Engineer: An arginine on one helix of this Bacteroidaceae deaminase offers both a positive charge and a long stem to pack against, and a nanobody is modelled over it.

The target is: MARVQVFAVLSLDGCLSEKKGDACWALRPESYDIGKLFDVADYELTPVYPTSRLAENKSESLFLIEATHDTTDYINGLMRLQLIDEIILYTVPFIAGTGCHLFKANLPTSNWNLVEKKEYNGGILRTIYRKKNIQE

The starting nanobody is: QVQLQESGGGLVQAGGSLRLSCKASGITLSEFMLTWYRQAPGKERELVALIFTNGDPHTVDSVKGRFTISRDNVQNTVYLEMNNLKPEDTAVYYCNAIRDSYDLDYWGQGTQVTVSS

Analyst: That is target R80, with D73, G77 and L81 on the same helix and K104 and N106 in a loop. Numbering runs sequentially along each chain rather than by an antibody scheme. All structures and binding effects here are computed, not measured in a laboratory.

Engineer: How would F52M, in CDR2, change the interaction with the target?

Analyst: It is predicted to weaken it. Binder F52 lies against target T51, Y74, G77 and L81. Methionine keeps the first three but loses L81, although binder D56 gains a hydrogen bond to target S52. A broad ring probably covers the surface over the glycine better than a flexible chain.

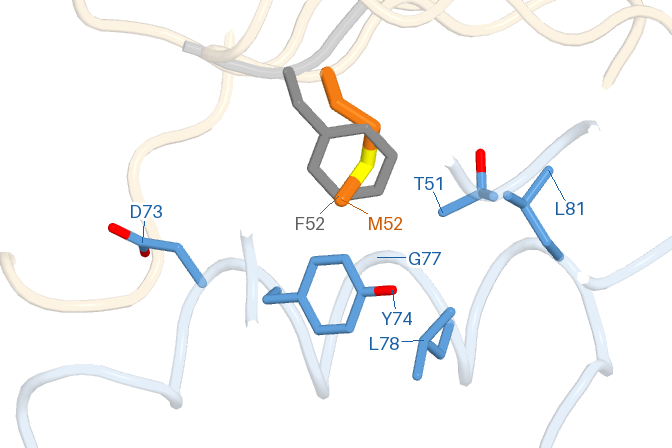
F52M beside target T51, Y74, G77 and L81, with the old side chain gray, the new one orange and target residues blue. Each close-up shows one of several predicted models, with close polar atoms joined by dashes; the text follows the consensus of the predictions, so the two can differ.

Engineer: What consequence does D100E, in CDR3, have for binding?

Analyst: Predicted binding becomes much weaker. Binder D100 forms a salt bridge with target R80, hydrogen-bonds through its backbone to D73 and K104, and packs against D73, N76 and K104. Glutamate keeps most of this and even avoids the nearby like charge of target D73. It loses the packing there, and binder M33 loses R80, but the contacts don't explain so large a drop.

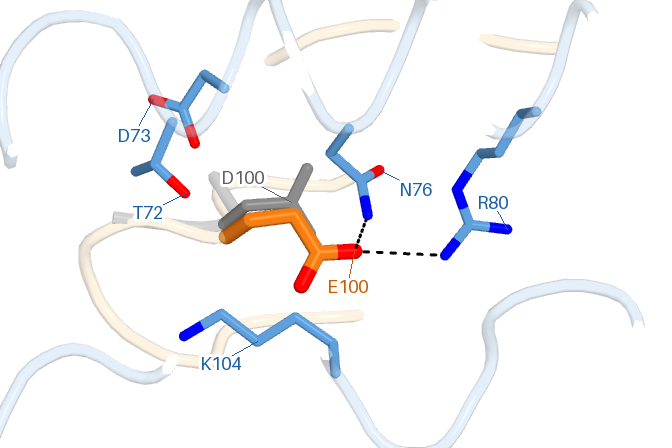
D100E among target D73, N76, R80 and K104.

Engineer: Is F52Y+D100Y something I'd regret ordering?

Analyst: Probably; predicted binding gets far worse. The variant has no reliable placement on the target. Tyrosine adds a hydroxyl to the packing ring at binder 52 and removes the charge facing target R80 at binder 100, and either could contribute.

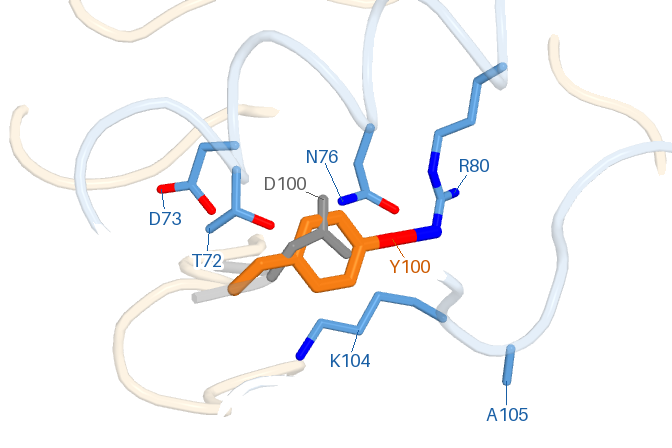
D100Y near target D73, N76, R80 and K104.

Engineer: Does D56N+S101R leave binding unchanged?

Analyst: No, predicted binding goes up, and this becomes the parent sequence. In CDR2, binder N56 trades aspartate's hydrogen bonds to target T51 for one to the V48 backbone. In CDR3, R101 gives up serine's side-chain bond to target D73, keeps the backbone bond and reaches D70 for a salt bridge. Binder H58 also picks up target T51, and framework L47 meets R80. Neither edit can be credited alone.

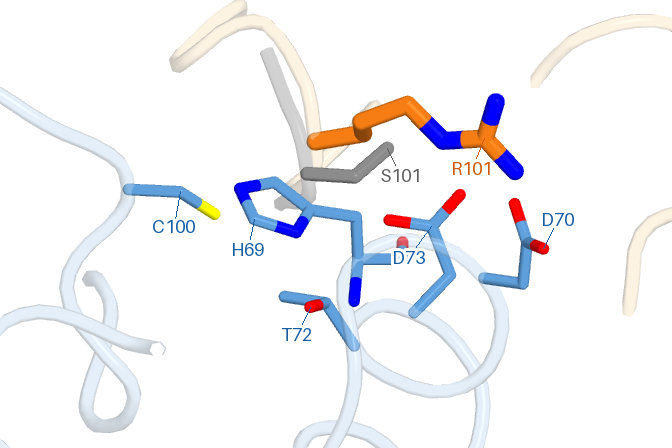
S101R beside target H69, D70 and D73.

Engineer: Predict the direction in which H58M shifts affinity.

Analyst: Downward; affinity likely drops sharply, and no dependable pose emerges. Binder H58, in CDR2, hydrogen-bonds to target T51 while resting against T51 and L81. Methionine is a poor hydrogen-bond partner and has no ring, so histidine's combination of shape and polarity may be what suits this spot.

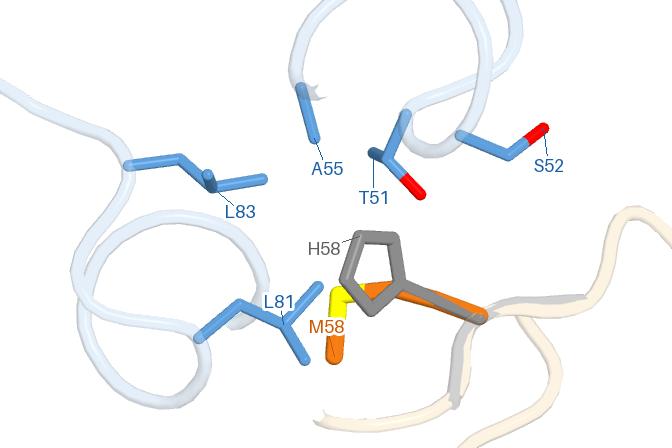
H58M overlaid on the parent's pose near target T51, S52 and L81.

Engineer: How would D100Y alone change the interaction?

Analyst: It is expected to weaken it greatly, leaving the placement uncertain. A bulky, neutral ring cannot replace the salt bridge to target R80. Since glutamate also fares badly with the charge intact, binder position 100 seems to need a short side chain as well.

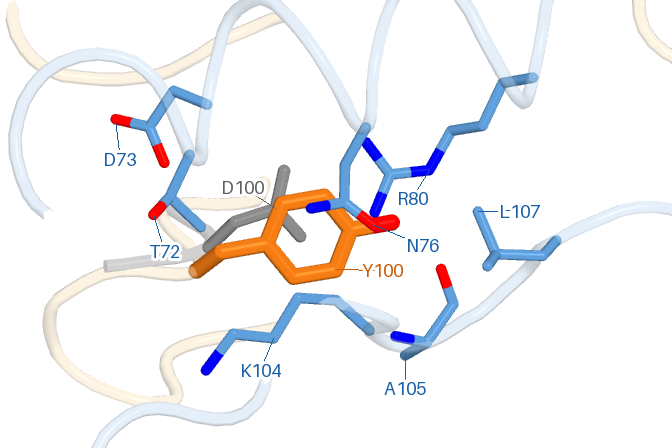
D100Y overlaid on the parent's pose near target D73, N76, R80 and K104.

Engineer: What consequence does P57A+H58E+R101S+D103G have?

Analyst: Modelled binding becomes much weaker. Binder 57 only grazes the target before and after, while E58 keeps target L81 but loses T51. In CDR3, S101 and G103 give up salt bridges to target D70 and K104, though serine regains its bond to D73. Binder N56 also loses its contacts. The losses plausibly add up, but no single edit is isolated.

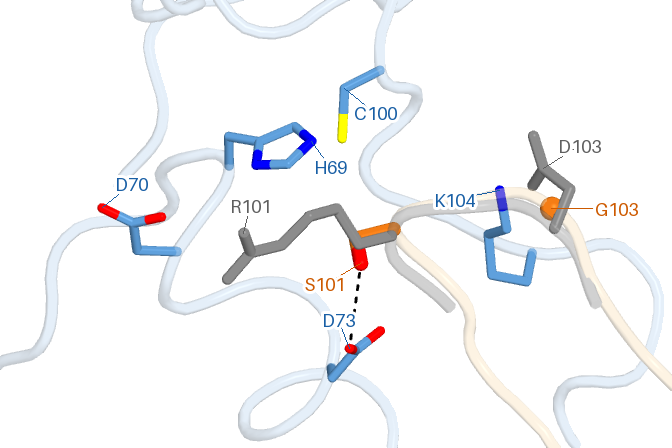
R101S and D103G near target D70, D73 and K104.

Engineer: Would I regret ordering P57A by itself?

Analyst: No, it improves predicted binding and joins the parent sequence. Proline in CDR2 only brushes target T51 and S52, whereas alanine hydrogen-bonds to S52 through its backbone. Removing the proline ring frees a backbone NH and may let the loop settle differently. Binder N56 shifts from target V48 and P50 toward the P47 backbone. Binder L47 and L50 gain packing on target L81 and G77, respectively, while F52 loses L81.

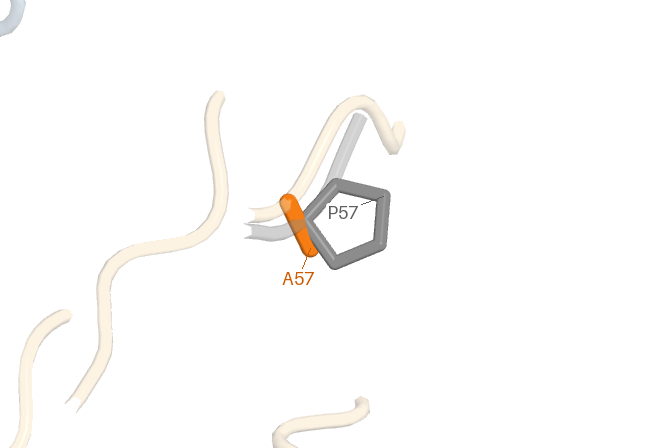
P57A, with no target residue close enough to be drawn.

Engineer: Does F52A+D100Y leave binding unchanged?

Analyst: No, computed binding goes far down, with no trustworthy pose. Alanine removes the ring covering target T51, Y74 and G77. D100Y is already very damaging alone in an earlier parent, so the cost of F52A can't be read here.

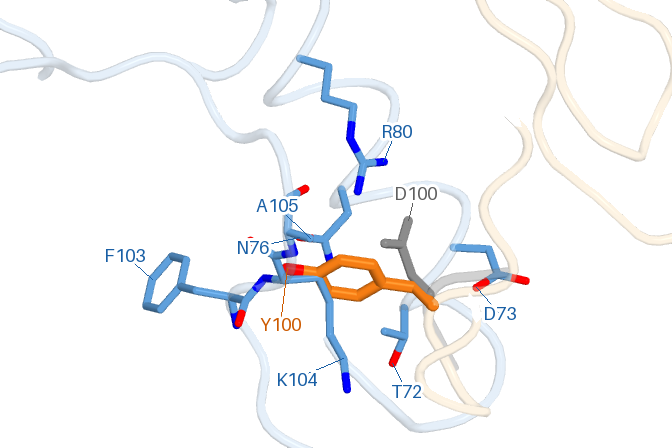
D100Y overlaid on the parent's pose near target N76, R80 and K104.

Engineer: Which way does M33L+N54T+N56I+R101D shift affinity?

Analyst: Downward; it likely falls a long way. In CDR1, L33 only skims target G77, where methionine packs. Binder N54 and N56 hydrogen-bond to the target backbone at P47, and N56 also at Y49; the replacements lose these bonds, though I56 packs against V48. Binder D101 swaps the salt bridge with target D70 for a like charge beside D73. Lost hydrogen bonds and repulsion could both contribute.

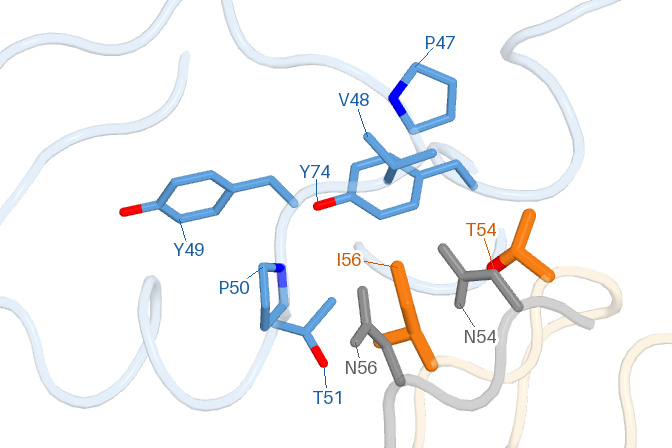
N56I and N54T beside target P47, V48, Y49 and P50.

Engineer: How would M33Q+N54V+H58Y+D105I change the interaction?

Analyst: It is predicted to weaken it severely, and the variant finds no convincing position. Valine and isoleucine cannot make the side-chain hydrogen bonds of binder N54 to target P47 and of CDR3's D105 to target N106. Tyrosine enlarges the ring beside target T51 and L81, and glutamine adds polarity over G77. Their separate effects are unknown.

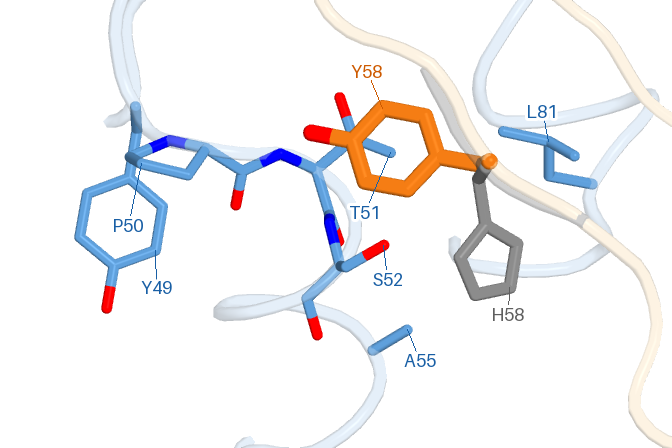
H58Y overlaid on the parent's pose near target T51, S52 and L81.

Engineer: What consequence does F52V+N56I have?

Analyst: Expected binding becomes far weaker, with the pose unresolved. Valine may be too small to span target T51, Y74 and G77, and isoleucine has no polar group for the backbone of target P47 and Y49.

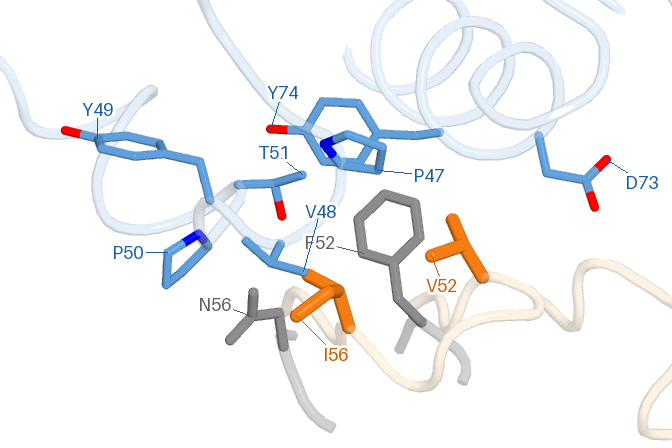
F52V and N56I near target P47, Y49, T51 and Y74.

Engineer: Is M33E an order I'd regret?

Analyst: Not really; predicted binding is about the same, and the parent sequence stays. Binder 33 exchanges packing on target G77 for a salt bridge with R80, and binder F52 regains L81. The new charge pair may only repay the lost packing and the cost of shedding water.

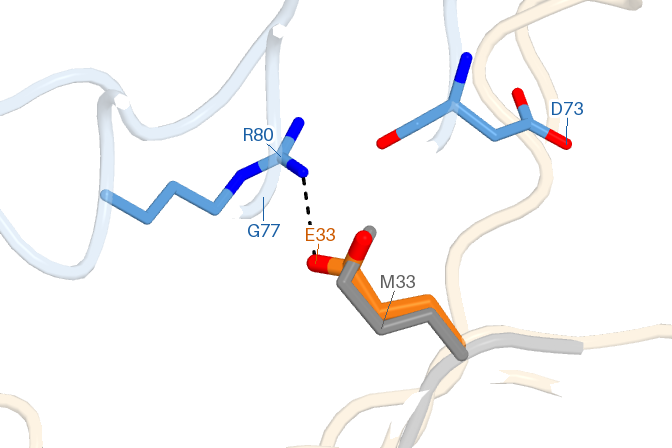
M33E beside target D73, G77 and R80.

Engineer: Does D105S leave binding unchanged?

Analyst: No, predicted binding drops steeply and the placement becomes unreliable. Binder D105 hydrogen-bonds to target N106. Serine is polar too, but may lack the reach or charge needed. One bond doesn't fully explain an effect this large.

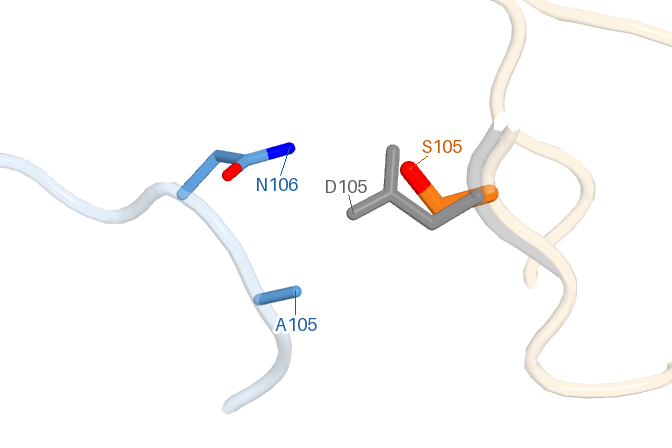
D105S overlaid on the parent's pose near target A105 and N106.

Engineer: Predict the direction for M33Q+N56D+I98Q+R101S.

Analyst: Upward; affinity likely rises, and this becomes the parent sequence. Binder Q33 replaces packing on target G77 with hydrogen bonds to R80 and the D73 backbone. In CDR3, I98 only packs against target R80, whereas Q98 hydrogen-bonds to R80, N106 and the A105 backbone. Amides both donate and accept, which may suit this polar patch. Binder D56 and S101 return to their starting bonds with target T51 and D73, giving up the P47, Y49 and D70 contacts, and binder A57 loses its bond to target S52. The gain belongs to the set.

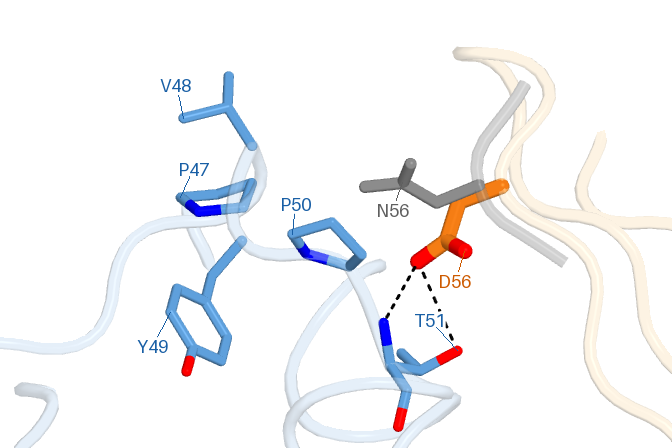
N56D beside target P47, Y49, P50 and T51.

Engineer: How would F52I+N54I change the interaction?

Analyst: It is predicted to weaken it. Binder I52 retains only a faint touch on target T51 from phenylalanine's broad coverage. I54 trades the bond to the target P47 backbone for packing on V48. Binder L47 also loses target R80 and L81, and Q33 loses D73, suggesting a looser fit along the helix.

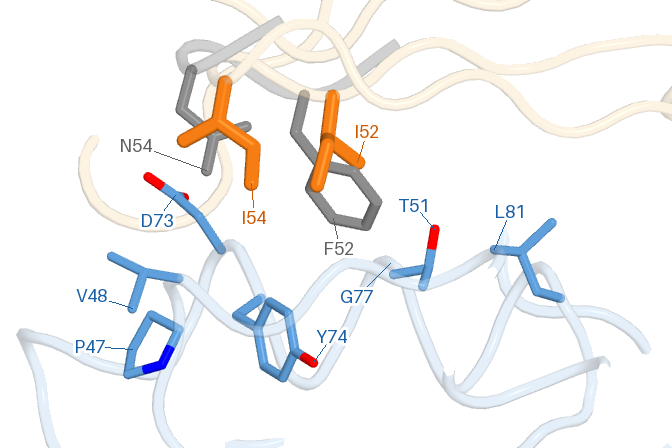
F52I and N54I near target P47, V48, T51, Y74 and L81.

Engineer: What consequence does L50Y+D100E have?

Analyst: Predicted binding becomes much weaker, with no settled pose. Binder L50, in CDR2, sits against target R80 and L81, where tyrosine might crowd. But D100E alone is very costly in the starting design, so L50Y can't be judged separately.

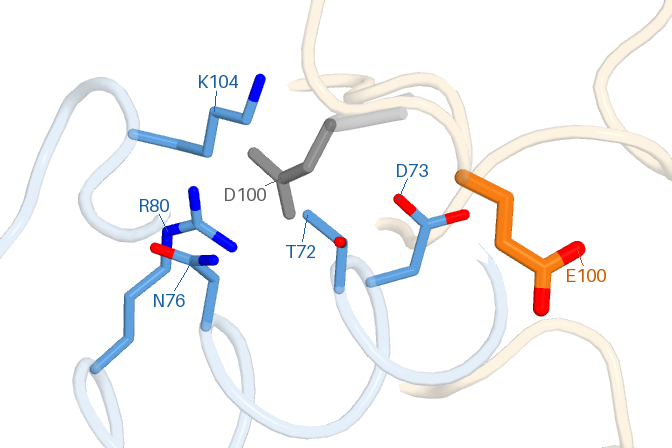
D100E overlaid on the parent's pose near target D73, N76, R80 and K104.

Engineer: Which design comes out best overall?

Analyst: The one differing from the start by M33Q+P57A+I98Q, since binder 56 and 101 revert. It is predicted to bind far better than the start, with a confidently modelled interface.

Its sequence is: QVQLQESGGGLVQAGGSLRLSCKASGITLSEFQLTWYRQAPGKERELVALIFTNGDAHTVDSVKGRFTISRDNVQNTVYLEMNNLKPEDTAVYYCNAQRDSYDLDYWGQGTQVTVSS

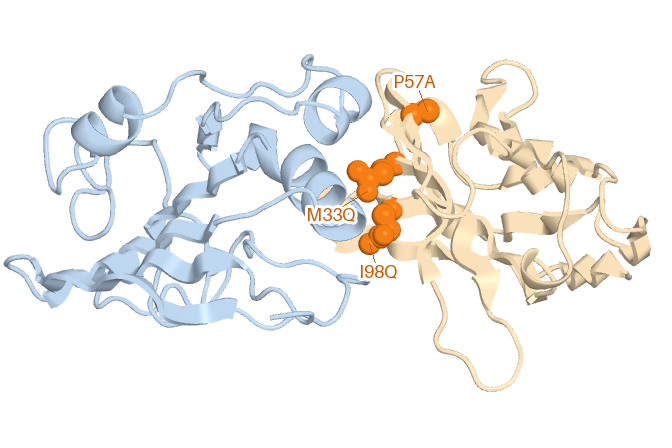
The whole final complex, with the target pale blue, the binder pale orange and side chains that differ from the start as orange spheres.

Engineer: What does this target want from a binder?

Analyst: The predictions favor polar partners around target R80: a short aspartate at binder 100, with glutamines at 33 and 98, which are supported only as part of a set. On the nonpolar surface around target G77 and L81, they favor phenylalanine at binder 52 and histidine at 58, with leucines at 47 and 50 alongside. Alanine is preferred to proline at binder 57.

At the edges, the best model pairs binder N54 and D56 with the target P47 to T51 stretch, S101 with D73, D103 with K104, framework K64 with E56, and D105 with N106. The predictions argue against lengthening or enlarging binder 100, replacing the rings at 52 and 58 with flexible chains, or putting serine at 105. Less certainly, because the evidence comes from combined edits, they disfavor nonpolar residues at binder 54 and 56 and an acid at 101.